# Sequence variants of a minibinder against FliS

The target is the flagellar secretion chaperone FliS.

Target sequence: MSTQAQLRSRYAREAVTTATPAQLVVMLYDRFLKDLSTAETALGSNDIAASHSSLMHAQEIVRELRSSLDTSIWKEGESLARLYDWVLEELMAANLEKDATHVTNARDVMQPLRDTWAEVTRSGITGEK

Starting binder sequence: MKKYKRGSPEELQMMLRKGRKVTNAIKRALETGDEESENKTLDSQSKYLRDLAKEILLGEKPQ

Predicted starting complex, target first:
């Protein structure tokens, strides 16, 4: 039963290929937030392998987002980089301590950022290039 | 800038404040039409972001 999987894969590829830069950021944030939800569920059920895997994947996303920042061009880039660094520390602590409180803290910082980027994509201002 | 203990409630509040400063700056750019500054930042990184999305979301390894 691969036809639906092939269609979803083609759709996902088309979405990434045609996305504006802001849409790409939102898609990456959305995957990050999904990983956090998976980690919270895993921590709540004491599924250590799943929580570790989800937390590591979430960290990789943030690490890459941080690497993508060009702080020389954007006035608030340093502040965003510091937020990403802090989120990484929280996720490392969540994984080490098996404590979902750190996951909640990371979400509290990252969710408003995602919502703001989404506002940019809905306005079409950034995406018209 | 004050330094708080790692993981303290005070550090969380500092990070939430920093987050609000960033989101407010983005929203102000939308309100004033300073779209060019945000676009320039995102456009300069667009290839990297697309390659990253391919890797993270599609499982592809870009070169």
């Amino acid at each position: 039963m691969s036809t639906q999987a092939q269609l979803r894969s083609r759709y996902a590829r088309e979405a990434v290929t045609t996305a504006t830069p802001a849409q790409l950021v939102v898609m990456l944030y959305d995957r990050f937030l999904k990983d956090l939800s998976t980690a919270e569920t895993a921590l709540g059920s004491n599924d250590i392998a799943a929580s570790h895997s989800s937390l590591m994947h979430a960290q990789e996303i943030v690490r890459e987002l941080r690497s993508s920042l060009d702080t020389s061009i954007w006035k608030e880039g340093e502040s965003l980089a510091r937020l990403y660094d802090w989120v990484l520390e929280e996720l490392m602590a969540a994984n080490l301590e098996k404590d979902a409180t750190h996951v909640t803290n990371a979400r509290d910082v990252m969710q408003p950022l995602r919502d703001t980027w989404a506002e940019v994509t809905r306005s079409g201002i950034t995406g018209e290039k | 800038m004050k330094k708080y203990k790692r993981g303290s409630p005070e550090e969380l509040q500092m990070m939430l404040r920093k987050g609000r400063k960033v989101t407010n700056a983005i929203k102000r750019a939308l309100e004033t039409g300073d779209e060019e500054s945000e676009n320039k930042t995102l456009d300069s990184q667009s290839k990297y972001l697309r390659d990253l999305a391919k890797e993270i979301l599609l499982g592809e390894k870009p070169q």

All structures and binding effects described here are computed, and none has been measured.

## Design 1: p.Gln45Tyr

Gln45, in the binder's second helix, becomes tyrosine. The starting binder has no reliable placement on FliS, so the glutamine has no assignable contacts. The design ranks about level with the start, which remains the parent sequence. Adding an aromatic ring here leaves the binding mode unresolved.

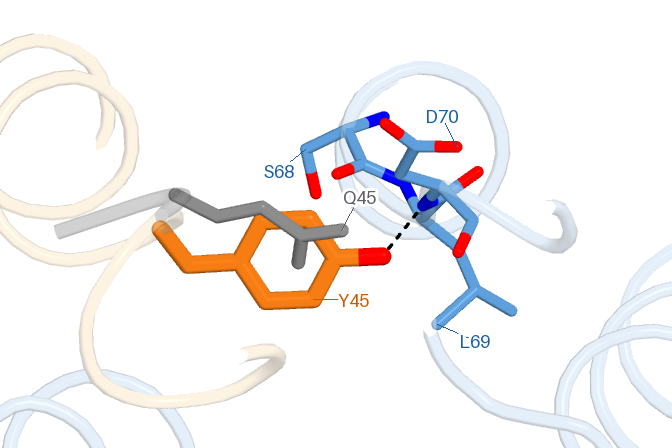
The p.Gln45Tyr site, with the old side chain in gray, the new one in orange, and target Ser68, Leu69 and Asp70 in blue. The close-ups each come from a single predicted structure, whose polar contacts are dashed; only those that persist from model to model count as bonds in the text.

## Design 2: p.Leu12Met/p.Lys27Gly/p.Leu57Arg/p.Leu58Tyr

Two mutations fall in binder helix 1 and two in helix 3, all at positions without defined partners. The combination ranks lower and is dropped. Glycine may destabilize helix 1, but with neither version reliably docked, contacts cannot explain the result.

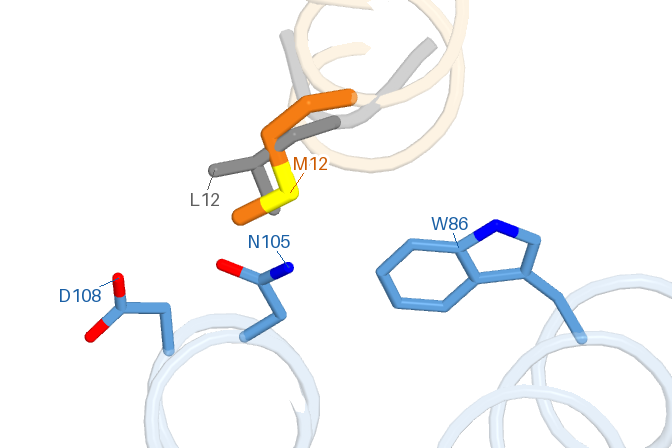
The p.Leu12Met mutation beside target Trp86, Asn105 and Asp108.

## Design 3: p.Glu35Ser/p.Glu38Asp

Two glutamates in binder helix 2, neither with assignable contacts, become serine and aspartate. Predicted affinity is essentially unchanged, and the parent sequence stays. Shortening both side chains and removing one charge does not settle where the binder sits.

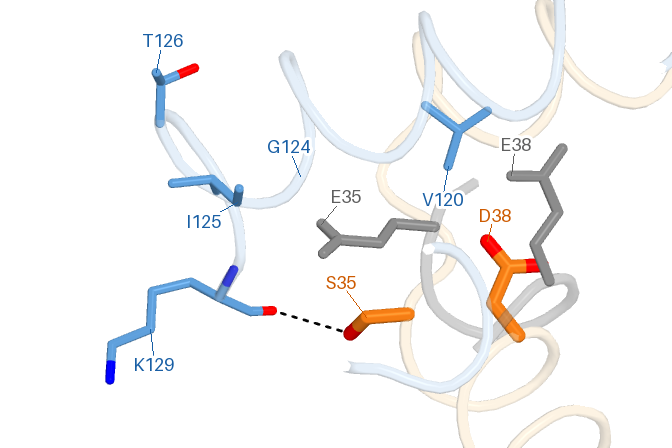
The p.Glu35Ser/p.Glu38Asp pair with target Val120, Ile125, Thr126 and Lys129.

## Design 4: p.Leu42Trp/p.Leu58Tyr

Aromatic residues replace leucines in binder helices 2 and 3, again with no known partners. The pair is predicted to be tolerated but brings no gain and is not kept. Despite the larger side chains, placement remains uncertain.

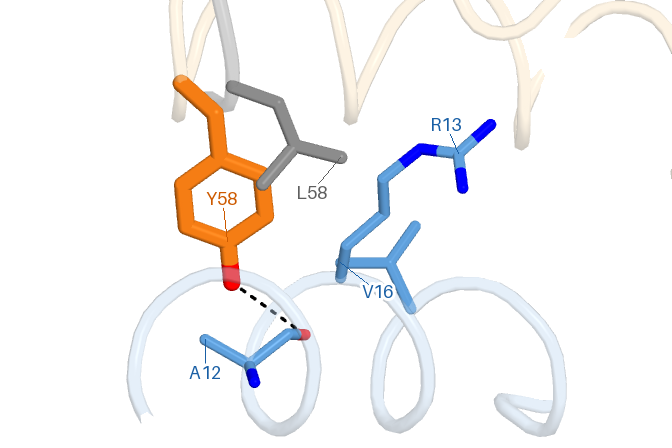
The p.Leu58Tyr mutation near target Ala12, Arg13 and Val16.

## Design 5: p.Lys18Glu/p.Gly19Met

In helix 1 of the still unplaced binder, Lys18 reverses its charge and Gly19 acquires a hydrophobic side chain. This is predicted to improve binding, and the design becomes the parent sequence.

The binder now docks in a defined way. Its Glu18 forms a salt bridge with target Arg82, hydrogen-bonds to Ser79 and rests against Leu83. Binder Met19 lies among target Leu83, Val109, Pro112 and Leu113. Charge pairing beside a covered hydrophobic patch probably anchors the helix, and methionine also favors helix formation more than glycine does. The two contributions cannot be separated.

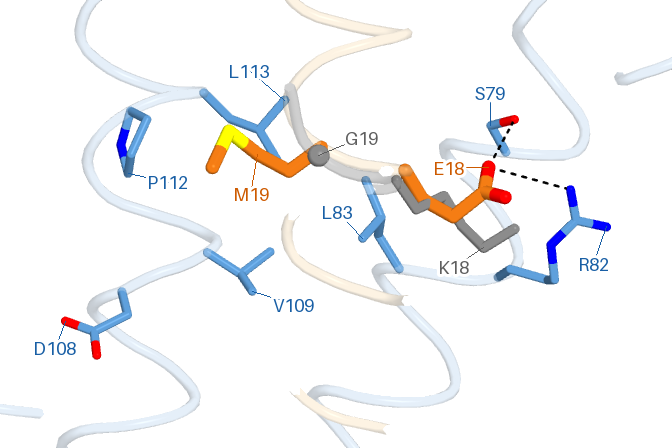
The p.Lys18Glu/p.Gly19Met pair with target Ser79, Arg82, Leu83, Val109, Pro112 and Leu113.

## Design 6: p.Leu58Asp

Binder Leu58, in helix 3, sits against target Ala12, Arg13 and Val16. Replacing it with aspartate is predicted to be damaging, so leucine stays. The complex loses its defined arrangement. Although target Arg13 might seem a good partner for an acid, this patch appears to need nonpolar contact, which a short, charged side chain supplies poorly.

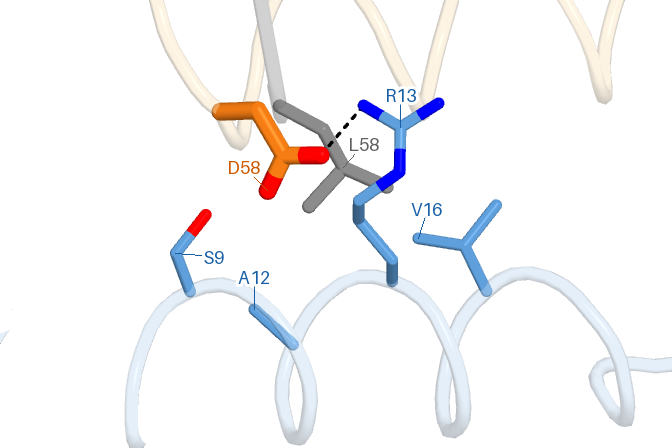
The p.Leu58Asp mutation with target Ser9, Ala12, Arg13 and Val16.

## Design 7: p.Leu16Tyr/p.Met19Trp

Two residues in binder helix 1 become aromatic: Leu16, which touches target Asp108, and Met19, which covers the patch around target Leu83 and Val109. Predicted affinity decreases, and both mutations are discarded. No dependable docking remains. Rigid tryptophan may not fit where flexible methionine does, though the tyrosine could also be responsible.

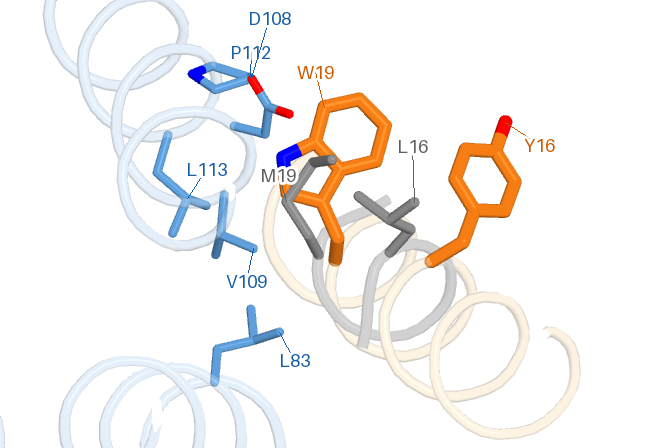
The p.Leu16Tyr/p.Met19Trp pair with target Leu83, Asp108, Val109, Pro112 and Leu113.

## Design 8: p.Lys27Ser/p.Arg28Lys

In binder helix 1, Lys27 leans on target Thr116, while Arg28 only grazes target Glu76. With serine and lysine in their places, the design ranks about the same and is not adopted.

Ser27 skims target Thr116 and Glu119, and Lys28 has no lasting partner. Elsewhere, binder Tyr48 gains a hydrogen bond to the backbone of target Glu64, while binder Arg6 loses its packing against Glu89. Neither original side chain seems essential.

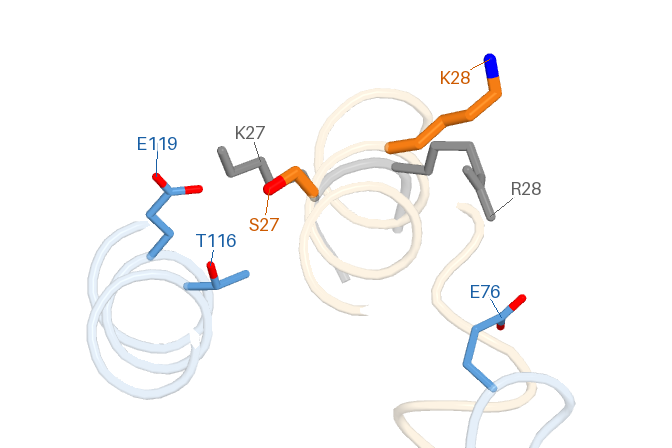
The p.Lys27Ser/p.Arg28Lys pair near target Glu76, Thr116 and Glu119.

## Design 9: p.Glu18Arg/p.Ala53Thr

Arginine replaces binder Glu18, the partner of target Ser79 and Arg82, and threonine replaces Ala53, which meets target Val16 from helix 3. The design is inferior by the score and is set aside. Its position on FliS becomes uncertain. Turning a salt bridge into repulsion between arginines is a plausible cause, although threonine might also crowd helix 3.

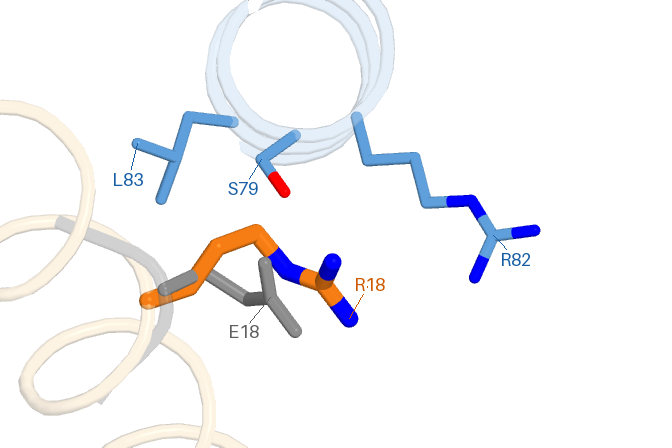
The p.Glu18Arg mutation with target Ser79, Arg82 and Leu83.

## Design 10: p.Lys27Ser/p.Leu57Ile

Binder Lys27, next to target Thr116, again becomes serine. In helix 3, Leu57, which contacts target Met27 and Arg31, becomes isoleucine. The pair is predicted to be tolerated, with no change of parent sequence. Ile57 keeps the Met27 contact but not the one with Arg31, and Ser27 hardly reaches FliS. A similarly sized hydrophobe appears sufficient at position 57.

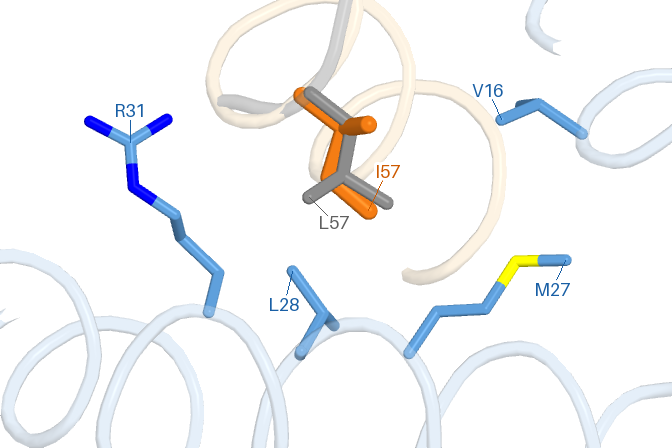
The p.Leu57Ile mutation among target Val16, Met27, Leu28 and Arg31.

## Design 11: p.Met19Tyr/p.Ile56Leu

Tyrosine replaces binder Met19 on the patch around target Leu83, and leucine replaces Ile56, which touches target Leu28 and Ile61 from helix 3. Together they are predicted to impair binding, and neither is retained. The binder no longer docks reliably. As in design 7, a ring at position 19 is suspect, but the altered branching at 56 may matter too.

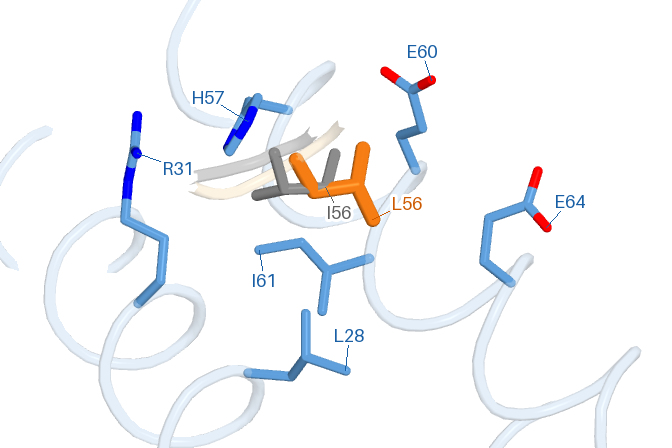
The p.Ile56Leu mutation with target Leu28, His57, Glu60, Ile61 and Glu64.

## Design 12: p.Arg28Met

Binder Arg28, in marginal contact with target Glu76, becomes methionine. Predicted affinity holds steady, and the parent sequence is unchanged. Like lysine before it, methionine finds no persistent partner, suggesting that this helix 1 position contributes little to the interface.

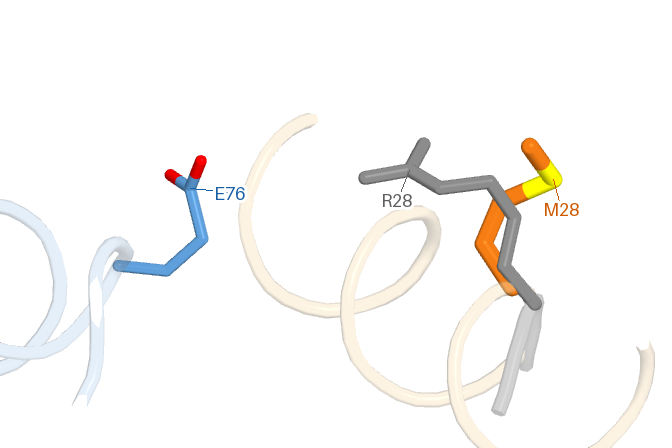
The p.Arg28Met mutation and target Glu76.

## Design 13: p.Thr41Ala

Alanine replaces Thr41 in binder helix 2, where the threonine only brushes target Leu69, Asp70, Ile73 and Trp74. The design ranks far higher and becomes the parent sequence.

Ala41 nestles against target Trp74 and Trp117. Binder Val22 and Lys40 also gain contact with Trp74, and binder Ser44 forms a backbone-to-backbone hydrogen bond with target Asp70, although a few other contacts lapse. Removing threonine's branched, polar side chain probably lets the helix seat closer to the tryptophans. Alanine's strong helix preference may help as well.

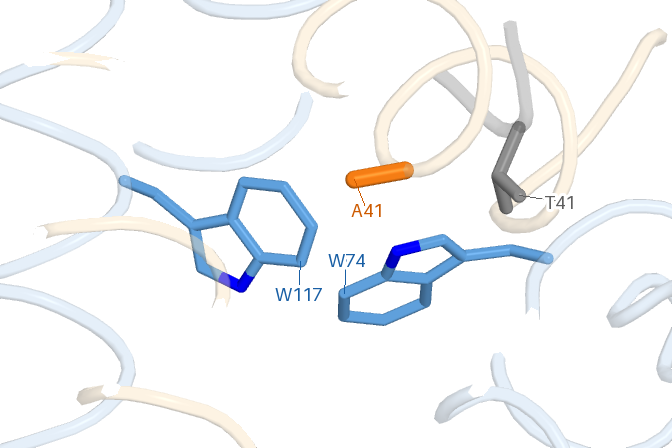
The p.Thr41Ala mutation with target Trp74 and Trp117, the old binder superimposed on the new pose.

## Design 14: p.Glu38Val/p.Leu52Lys

Binder Glu38, in helix 2, scarcely reaches target Ser123, while Leu52, in helix 3, lies against target Leu28 and Glu64. With valine and lysine substituted, predicted affinity increases greatly, and both mutations enter the parent sequence.

Val38 contacts target Val120 and Ile125, whereas Lys52 keeps only Glu64. Binder Lys21 gains a salt bridge to target Glu76, and binder Arg50 loses hydrogen bonds to the target backbone. Exchanging an acid for a hydrophobe beside nonpolar residues seems the likeliest benefit, but neither mutation is tested alone.

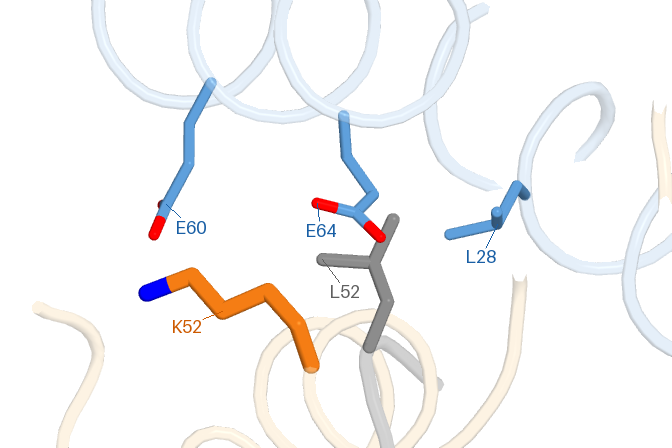
The p.Leu52Lys mutation with target Leu28, Glu60 and Glu64.

## Design 15: p.Leu12Tyr/p.Ser37Glu/p.Lys52Leu/p.Ile56Lys

These mutations span all three binder helices. Beforehand, Leu12 touches target Trp86 and Asn105, Ser37 grazes target Trp74, Lys52 meets target Glu64, and Ile56 rests on target Glu60, Ile61 and Glu64. The set is predicted to be advantageous and is carried forward.

Tyr12 keeps the leucine's contacts and adds a hydrogen bond to target Asp108, while Glu37 hydrogen-bonds to target Trp74. The restored Leu52 covers target Leu28, Glu64 and Leu65. Lys56 lies along target His57 and Ile61 and forms a salt bridge with target Glu60, a setting that suits its long hydrocarbon stem and charged tip. Binder Lys27 also pairs with target Glu119, while the Lys21 salt bridge disappears. The gain may be shared among several of these changes.

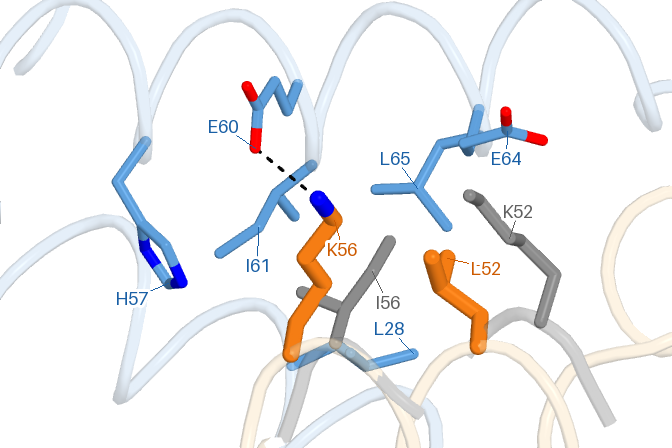
The p.Lys52Leu/p.Ile56Lys pair with target Leu28, His57, Glu60, Ile61, Glu64 and Leu65.

## Design 16: p.Met19Phe/p.Asp43Glu

Phenylalanine replaces binder Met19 against target Leu83, Val109, Pro112 and Leu113. Glutamate replaces Asp43, which lightly touches target Ile73 from helix 2. The design ranks lower, so the parent sequence stands.

Phe19 reaches the same residues and Glu43 rests on Ile73, but binder Glu11, Tyr12 and Val22 lose interactions, suggesting that the ring displaces helix 1. Every aromatic tried at position 19 accompanies a drop, though always alongside another mutation.

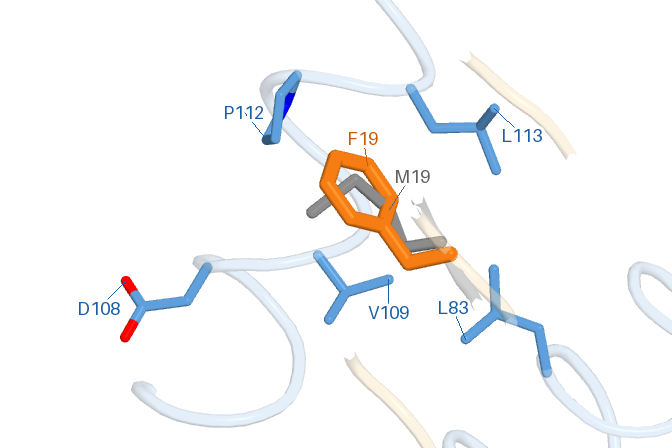
The p.Met19Phe mutation among target Leu83, Asp108, Val109, Pro112 and Leu113.

## Design 17: p.Arg6Tyr/p.Lys40Phe

Arg6, in the binder's opening loop, forms salt bridges with target Glu89 and Glu90, and Lys40, in helix 2, lies on target Ile73 and Trp74. Making both aromatic is predicted to be neutral, and neither mutation is kept. Tyr6 hydrogen-bonds to Glu90 and the Glu89 backbone, while Phe40 retains the lysine's partners. These contacts may offset the lost salt bridges.

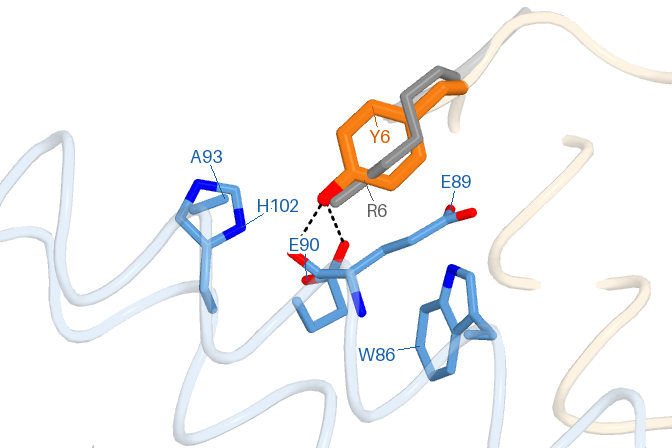
The p.Arg6Tyr mutation near target Trp86, Glu89, Glu90 and Ala93.

## Design 18: p.Leu30Ile

Binder Leu30, which contacts target Glu119 and Val120 from helix 1, becomes isoleucine. The design ranks alongside the parent sequence and does not replace it. Ile30 keeps both partners and adds target Ser123, so either isomer seems to fit.

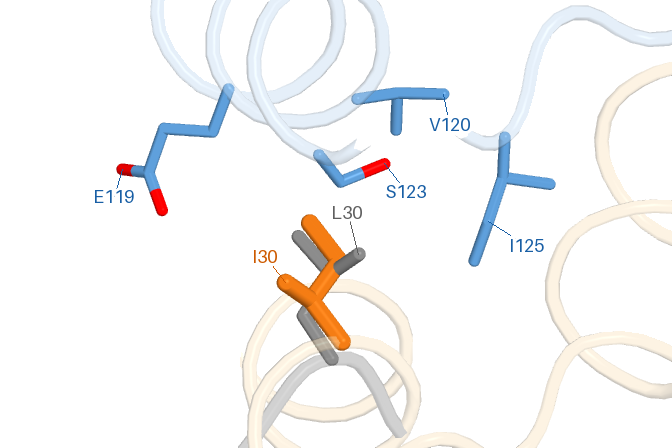
The p.Leu30Ile mutation with target Glu119, Val120, Ser123 and Ile125.

## Design 19: p.Leu42Tyr/p.Leu57Tyr

Tyrosines replace binder Leu42, which meets target Ala22, Trp117 and Val120, and binder Leu57, which meets target Met27 and Arg31. The pair is predicted to impair binding and is dropped.

Tyr42 adds target Val25, and Tyr57 trades Arg31 for Val16. Meanwhile, binder Lys27 loses its salt bridge with target Glu119, and binder Lys56 its packing against target Glu60. One or both rings may shift the helices enough to disturb contacts elsewhere.

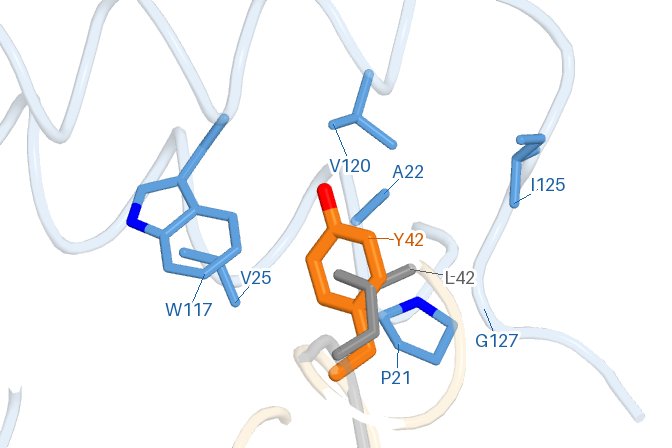
The p.Leu42Tyr mutation with target Ala22, Val25, Trp117 and Val120.

## The final sequence and what FliS favors

Design 15 is the best overall, ranking far higher than the start, with a confidently predicted interface. It carries p.Leu12Tyr/p.Lys18Glu/p.Gly19Met/p.Ser37Glu/p.Glu38Val/p.Thr41Ala/p.Ile56Lys.

Final sequence: MKKYKRGSPEEYQMMLREMRKVTNAIKRALETGDEEEVNKALDSQSKYLRDLAKEKLLGEKPQ

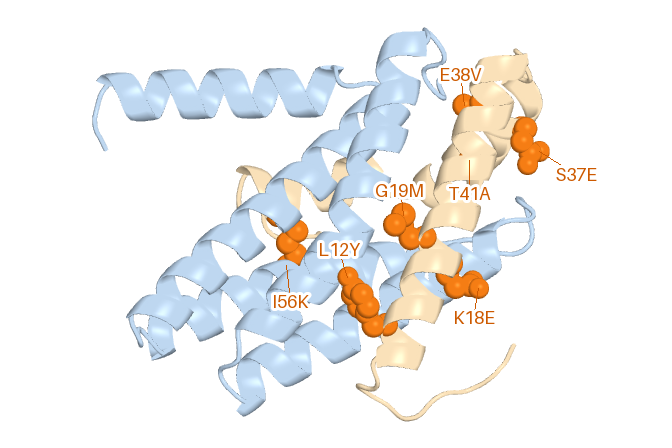
The final complex, with FliS in pale blue, the binder in pale orange and side chains that differ from the start as orange spheres.

On binder helix 1, the predictions favor an acid at 18 facing target Arg82 and a flexible hydrophobe at 19 on the Leu83 patch. Tyrosine at 12 combines packing with a hydrogen bond to target Asp108.

On helix 2, they favor a small alanine at 41 against target Trp74 and Trp117, the only gain traced to a single mutation. Aliphatic residues at 38 and 42 cover the area around target Val120, and glutamate at 37 bonds to Trp74.

On helix 3, they favor leucine at 58, a medium-sized hydrophobe at 57, and leucine at 52 combined with lysine at 56 beside target Glu60.

The predictions argue against aspartate at 58. Less certainly, because the mutations come in pairs, they also disfavor aromatics at 19, arginine at 18, and tyrosines at 42 and 57 together.